The surface this nanobody covers on its target, an acylphosphatase from the PVC group, is made up of a glycine-rich loop, the helix that follows it, a neighbouring strand and the tail of the chain. It mixes exposed arginines with small hydrophobic patches.

The target sequence: MPLVRRRYFFSGHVQGVGFRATCRHLAGGYQVLGHVRNLSDGRVELLAEGSSAEIDRLIEAIKSEMGHYIRETTVHDEPCGEPALTSFAIRL

The starting nanobody: EVQLVESGGGLVQAGGSLRLFCAASGFTVSESFIAWLRQAPGKRREWVALIAREGWTDYADSVKDRFTISRDNAKNTVSLQMNSLKPEDTAIYFCARDGEGDYDLWGQGTQVTVSS

Numbering runs sequentially along each chain and follows no antibody scheme. All structures here are computed, and every change in binding is a prediction rather than a measurement.

In the starting model, binder residues F33, L50 and W56 gather around A21 on the target's helix. Binder D58 pairs with target R24, while D98 and D102 in CDR3 pair with target R20. The CDR3 backbone hydrogen-bonds to the target's Q15 and N38, and the target's last residue, L92, rests against binder L37, Y103 and W106. Each design below makes one replacement in the nanobody and is compared with the parent, meaning the best design up to that point.

Y to G at position 103 is predicted to be strongly deleterious. In the parent, this CDR3 tyrosine lies against target L92. Glycine removes the whole side chain and makes the loop more flexible, and the variant cannot be placed reliably on the target. The ring may be needed both to cover the leucine and to support CDR3.

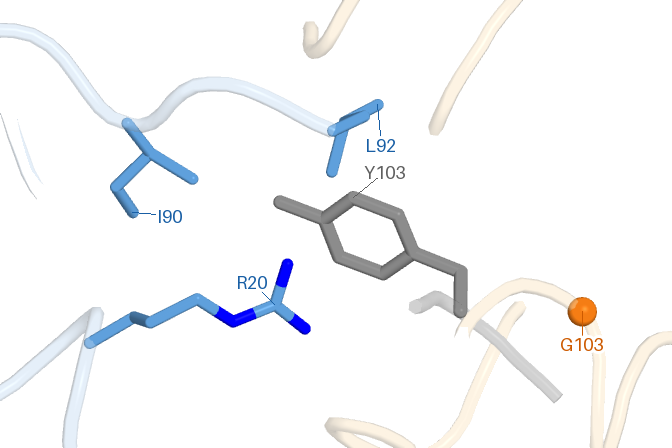
Y to G at position 103 near target R20, I90 and L92, with the old side chain in gray, the new one in orange and target residues in blue. Only one of the repeated predictions is pictured each time, with dashes for its possible hydrogen bonds; a bond that most other predictions lack is treated as absent in the text.

With E to R at position 54, the predicted effect is heavily deleterious. This CDR2 glutamate has no consistent contact with the target, yet with arginine there the binding mode becomes uncertain. The contacts do not explain this, although adding positive charge could be unwelcome near a surface already rich in arginine.

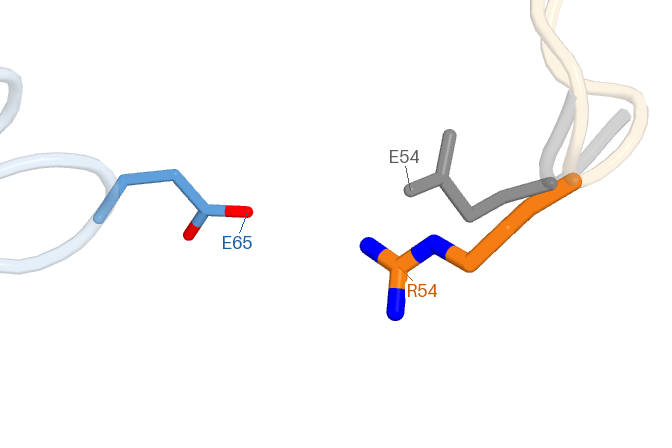
E to R at position 54, shown with target E65.

Changing W to S at position 56 is predicted to be very deleterious. The CDR2 tryptophan spreads across A21, T22 and H25 on the target's helix. Serine is far too small to cover that stretch, and no dependable complex emerges, probably because a broad area of contact has gone.

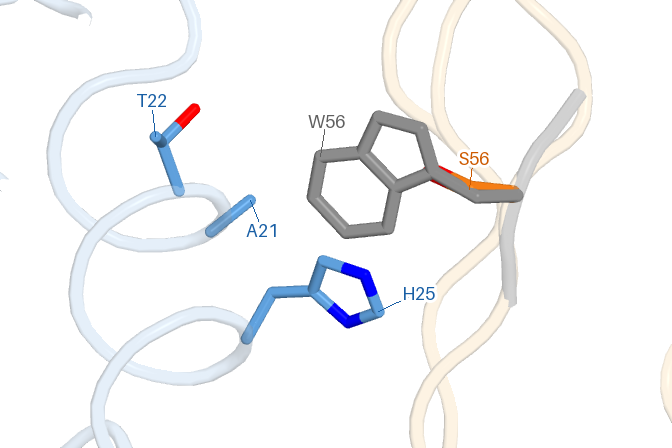
W to S at position 56, with the variant overlaid on the parent's pose beside target A21, T22 and H25.

F to H at position 33 comes out as strongly deleterious in the prediction. The CDR1 phenylalanine sits against target G18 and A21, whose minimal side chains let a flat ring come close. Histidine keeps a ring but is smaller and more polar, and the model no longer settles on a pose. This patch seems to offer little to compensate for burying polar atoms.

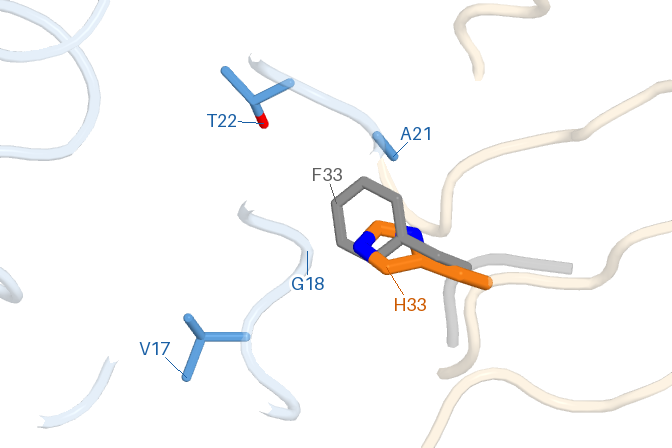
F to H at position 33, shown with target V17, G18, A21 and T22.

For Y to D at position 103, the prediction is a large deleterious effect. A short, charged side chain takes the place of the ring that meets target L92, and the nanobody's position becomes unclear. Aspartate is a poor partner for a leucine side chain, and the positive charges on this face of the target apparently do not make up for that.

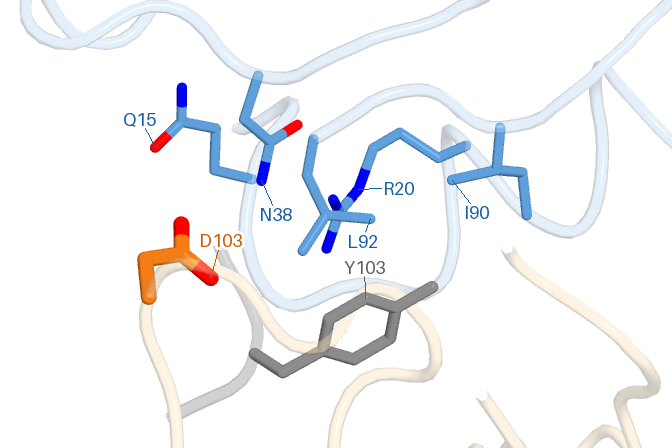
Y to D at position 103, overlaid on the parent's pose with target Q15, R20, N38, I90 and L92.

G to L at position 99 is predicted to be severely deleterious. The CDR3 glycine hydrogen-bonds to target N38 through its backbone. Leucine could in principle make the same bond, but the variant has no trustworthy pose. Either the loop needs a shape that glycine adopts more easily, or there is too little room for a side chain.

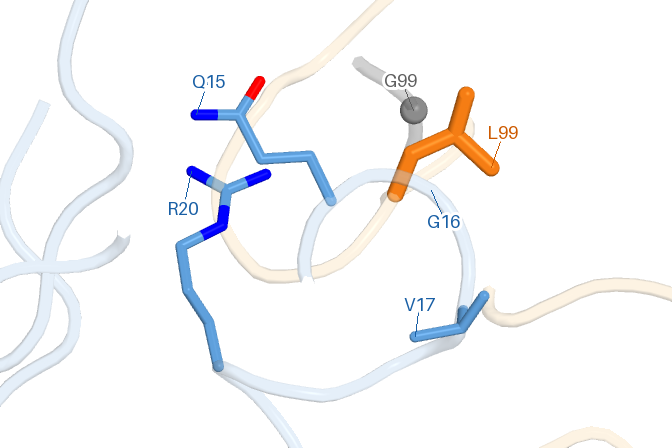
L in place of G at position 99, overlaid on the parent's pose near target Q15, G16, V17 and R20.

Replacing E with D at position 100 has a strongly deleterious predicted effect. The parent's glutamate, in CDR3, rests against target Q15. Aspartate keeps the charge but holds it closer to the backbone, where it might disturb the loop, and the modelled complex becomes unreliable. One lost contact does not readily account for so large an effect.

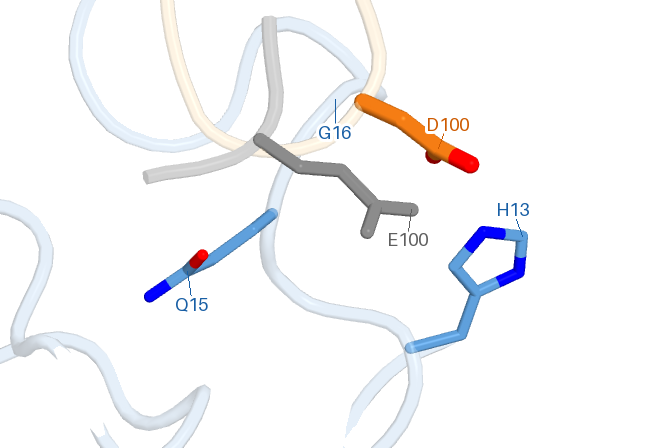
E to D at position 100, shown with target H13, Q15 and G16.

D to S at position 102 is expected to be highly deleterious. This CDR3 aspartate forms a salt bridge with target R20, hydrogen-bonds to the same residue through a backbone atom, and touches target L92. Serine is polar but cannot supply the charge, and no convincing pose is found. That suggests the salt bridge helps anchor the loop.

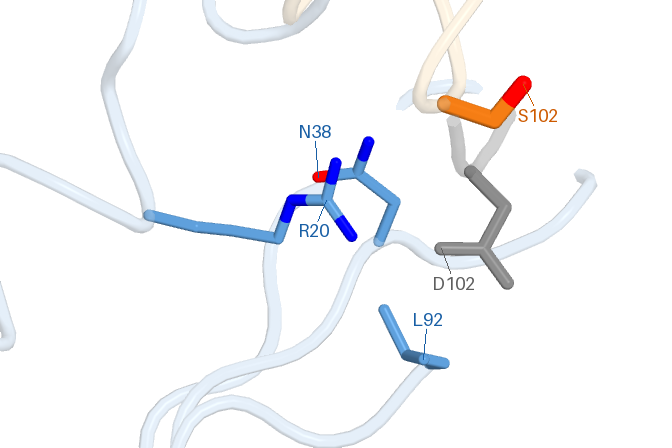
D to S at position 102, shown with target R20, N38 and L92.

The design with Y to I at position 103 is predicted to be strongly deleterious. Isoleucine would seem a reasonable neighbour for target L92, which the tyrosine touches, yet the variant finds no well-defined position. Hydrophobicity alone appears insufficient, so the reach or flat shape of the ring probably matters.

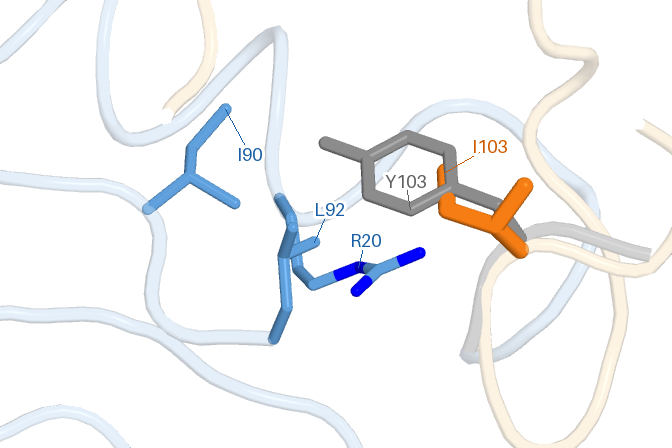
Y to I at position 103, shown with target R20, I90 and L92.

G to V at position 99 gives a large deleterious change in predicted binding. The glycine's backbone bond to target N38 gives way to an uncertain interface. Valine is smaller than leucine but branches right beside the backbone, so it too could crowd the site or restrict the loop.

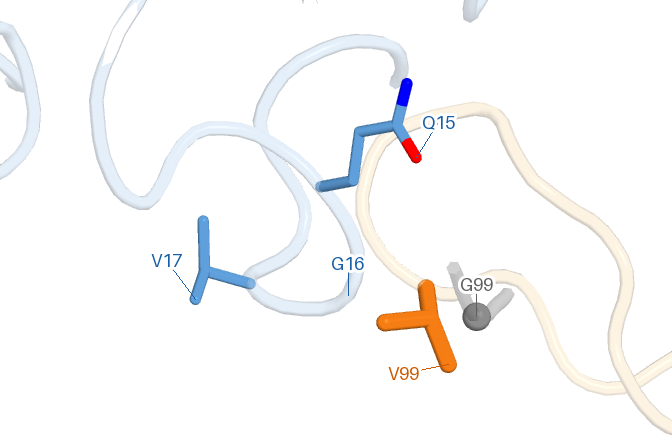
V in place of G at position 99, overlaid on the parent's pose near target Q15, G16 and V17.

R to P at position 53 is predicted to be strongly beneficial. The CDR2 arginine only grazes target V17, and the proline has no lasting contact with the target. Elsewhere, binder W56 loses its contact with target T22, and binder W106 loses its contact with target L92, so the contacts do not explain the gain. Proline may steady the CDR2 loop, and removing a positive charge may suit this arginine-rich surface. This design becomes the parent, and those that follow carry P53.

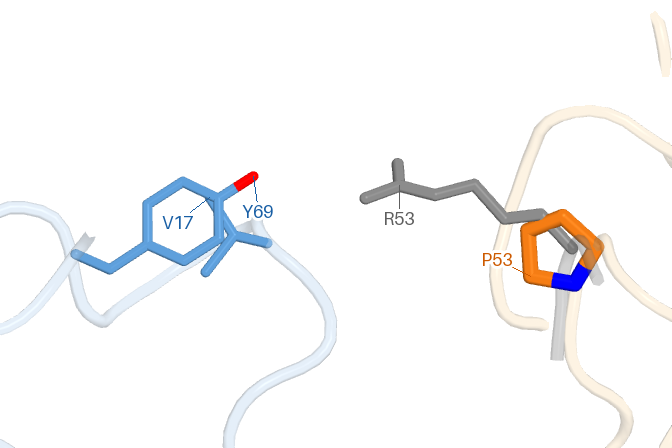
R to P at position 53, shown with target V17 and Y69.

F to S at position 33 is predicted to be very deleterious relative to the new parent. Serine removes the ring that covers target G18 and A21, and the pose is left in doubt. Together with the histidine result, this points to a need for a large, nonpolar side chain over the start of the target's helix.

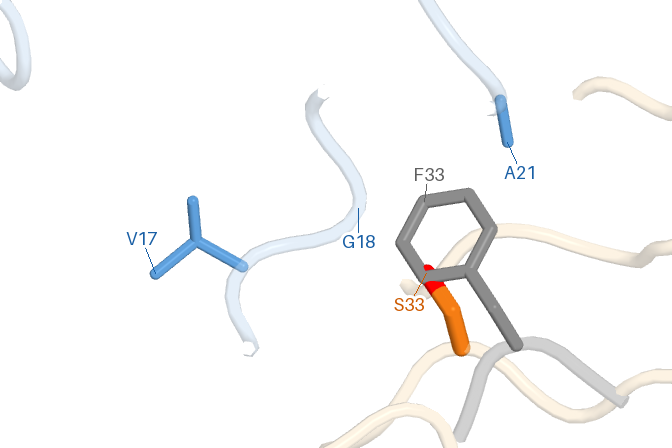
F to S at position 33, shown with target V17, G18 and A21.

With Y to Q at position 103, the computed outcome is strongly deleterious. Glutamine gives up the tyrosine's contact with target L92 and only brushes target Q15 and N38. Across the interface, binder D58 loses its hydrogen bond and packing with target H25, and binder D61 comes away from target S87. These distant losses suggest that the tyrosine helps set how the whole nanobody sits, a job that glycine, aspartate and isoleucine also seem unable to do.

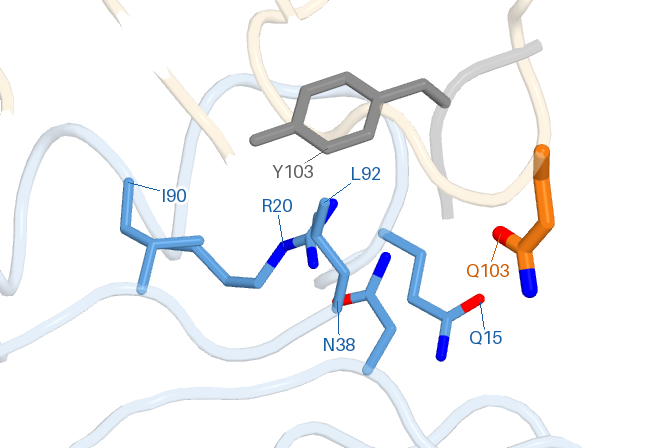
Y to Q at position 103, shown with target Q15, R20, N38, I90 and L92.

G to F at position 101 is predicted to be heavily deleterious. In the parent, this CDR3 glycine makes a backbone hydrogen bond to target Q15, whereas phenylalanine has only glancing contact with Q15 and N38. Its neighbours are affected too: binder G99 loses its backbone bond to target N38, E100 leaves target Q15, and D102 loses its backbone bond to target R20. The bulky ring probably pushes the loop out of its close fit.

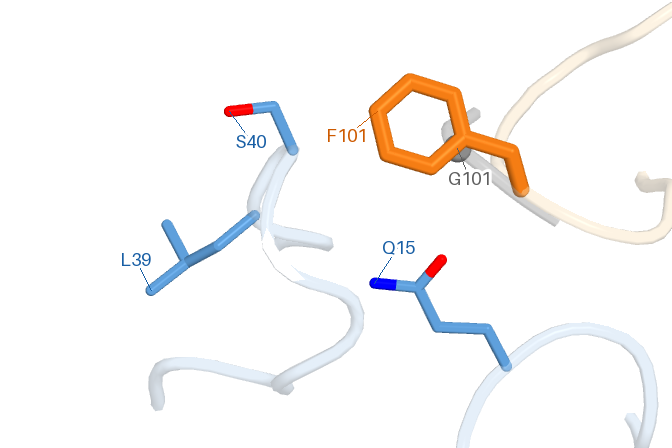
G to F at position 101, shown with target Q15, L39 and S40.

A strongly deleterious effect is predicted for D to Y at position 58. The CDR2 aspartate lies against target R24 and H25, with a salt bridge to the arginine and a hydrogen bond to the histidine. With tyrosine, the complex cannot be modelled with any certainty. A compact carboxylate seems well matched to this part of the helix, while tyrosine loses the charge and adds bulk.

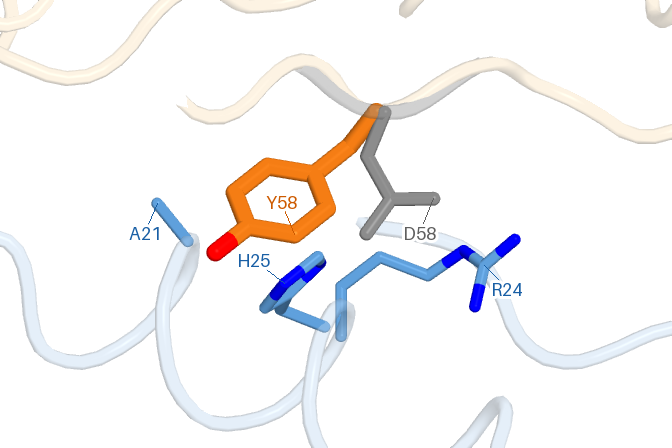
D to Y at position 58, overlaid on the parent's pose with target A21, R24 and H25.

D to L at position 102 is predicted to be severely deleterious. The parent's aspartate holds target R20 by a salt bridge and a backbone hydrogen bond. Leucine has a similar branched shape but no charge, and it yields no reliable pose. As with serine, the likely problem is that the arginine loses an acidic partner.

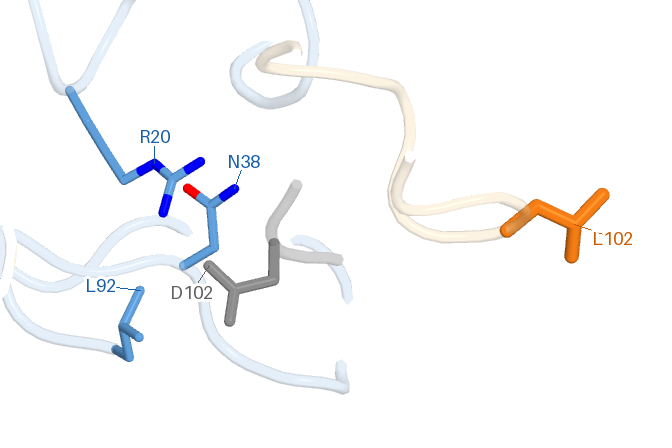
D to L at position 102, overlaid on the parent's pose with target R20, N38 and L92.

Swapping D for R at position 102 is computed to be highly deleterious. The salt bridge to target R20 is no longer possible, and the nanobody's placement is unresolved. Repulsion between the arginines may contribute, but the uncharged replacements also fare badly, so losing the acid could be explanation enough.

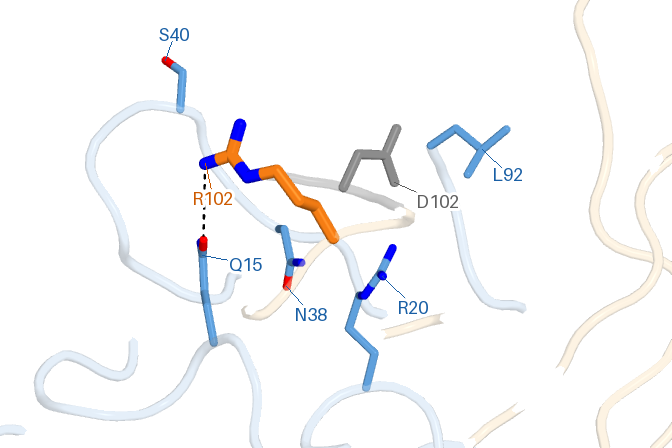
D to R at position 102, shown with target Q15, R20, N38, S40 and L92.

G to D at position 99 is predicted to be strongly deleterious. Where glycine offers its backbone to target N38, aspartate leaves no clear binding mode. Since this charged side chain does poorly alongside the hydrophobic leucine and valine, the constraint is more likely space or backbone geometry than polarity.

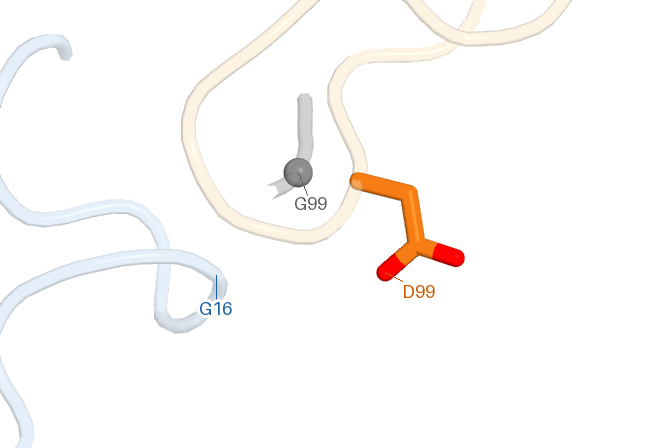
G to D at position 99, shown with target G16.

E to A at position 100 is predicted to be beneficial. The glutamate lies against target Q15, while alanine only lightly touches Q15, G16 and N38, so the gain does not obviously come from better contact. Given the aspartate result, one reading is that a carboxylate is a burden here, especially close to the backbone, and that a small neutral residue lets the loop settle. That comparison is tentative, because aspartate was tried before P53 was in place. The alanine is kept.

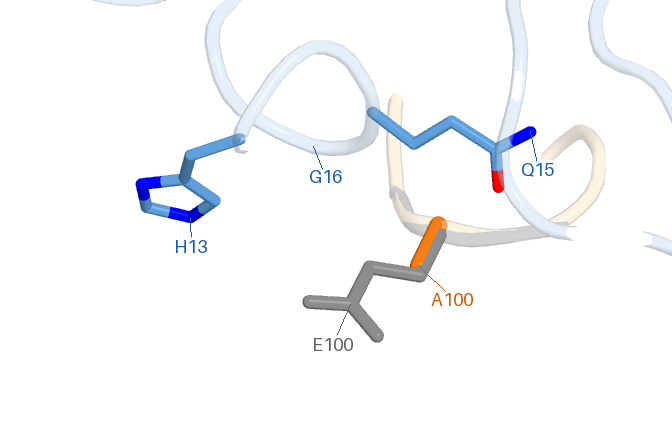
E to A at position 100, shown with target H13, Q15 and G16.

The best design overall combines R to P at position 53 with E to A at position 100. It is predicted to bind far better than the starting nanobody, and its interface is modelled with confidence.

Its sequence: EVQLVESGGGLVQAGGSLRLFCAASGFTVSESFIAWLRQAPGKRREWVALIAPEGWTDYADSVKDRFTISRDNAKNTVSLQMNSLKPEDTAIYFCARDGAGDYDLWGQGTQVTVSS

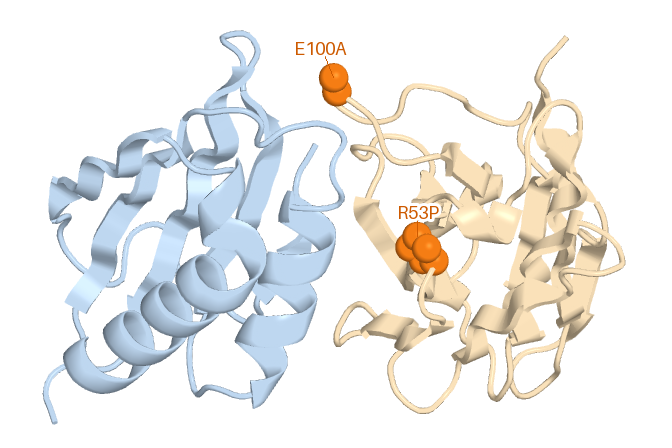
The whole final complex, with the target in pale blue, the binder in pale orange and the side chains that differ from the start as orange spheres.

The predictions favor a binder that meets this target's arginines with acids. In the best design, binder D98 and D102 pair with target R20, and binder D58 and D61 pair with target R24, with D58 also hydrogen-bonding to target H25. Keep aspartate at 58 and 102, where every replacement tried is predicted to be strongly deleterious. The roles of D98 and D61 rest on their modelled contacts alone.

The hydrophobic patches favor large aromatic side chains: binder F33 over target G18 and A21, W56 over target A21 and H25, and Y103 against target L92. Avoid smaller residues at these positions, whether polar or, as isoleucine at 103 suggests, aliphatic. The nanobody's framework adds support that was not varied, with W47 against target R24, A89 and I90, and L37 and R45 against target L92.

Beside target Q15 and N38, the predictions favor a compact CDR3, with glycine at 99, alanine at 100 and glycine at 101, the last of which bonds to both target residues through its backbone. Avoid added bulk at 99 and 101, and aspartate at 100. In CDR2, they favor proline at 53 and disfavor arginine at 54, even though neither position makes steady contact with the target.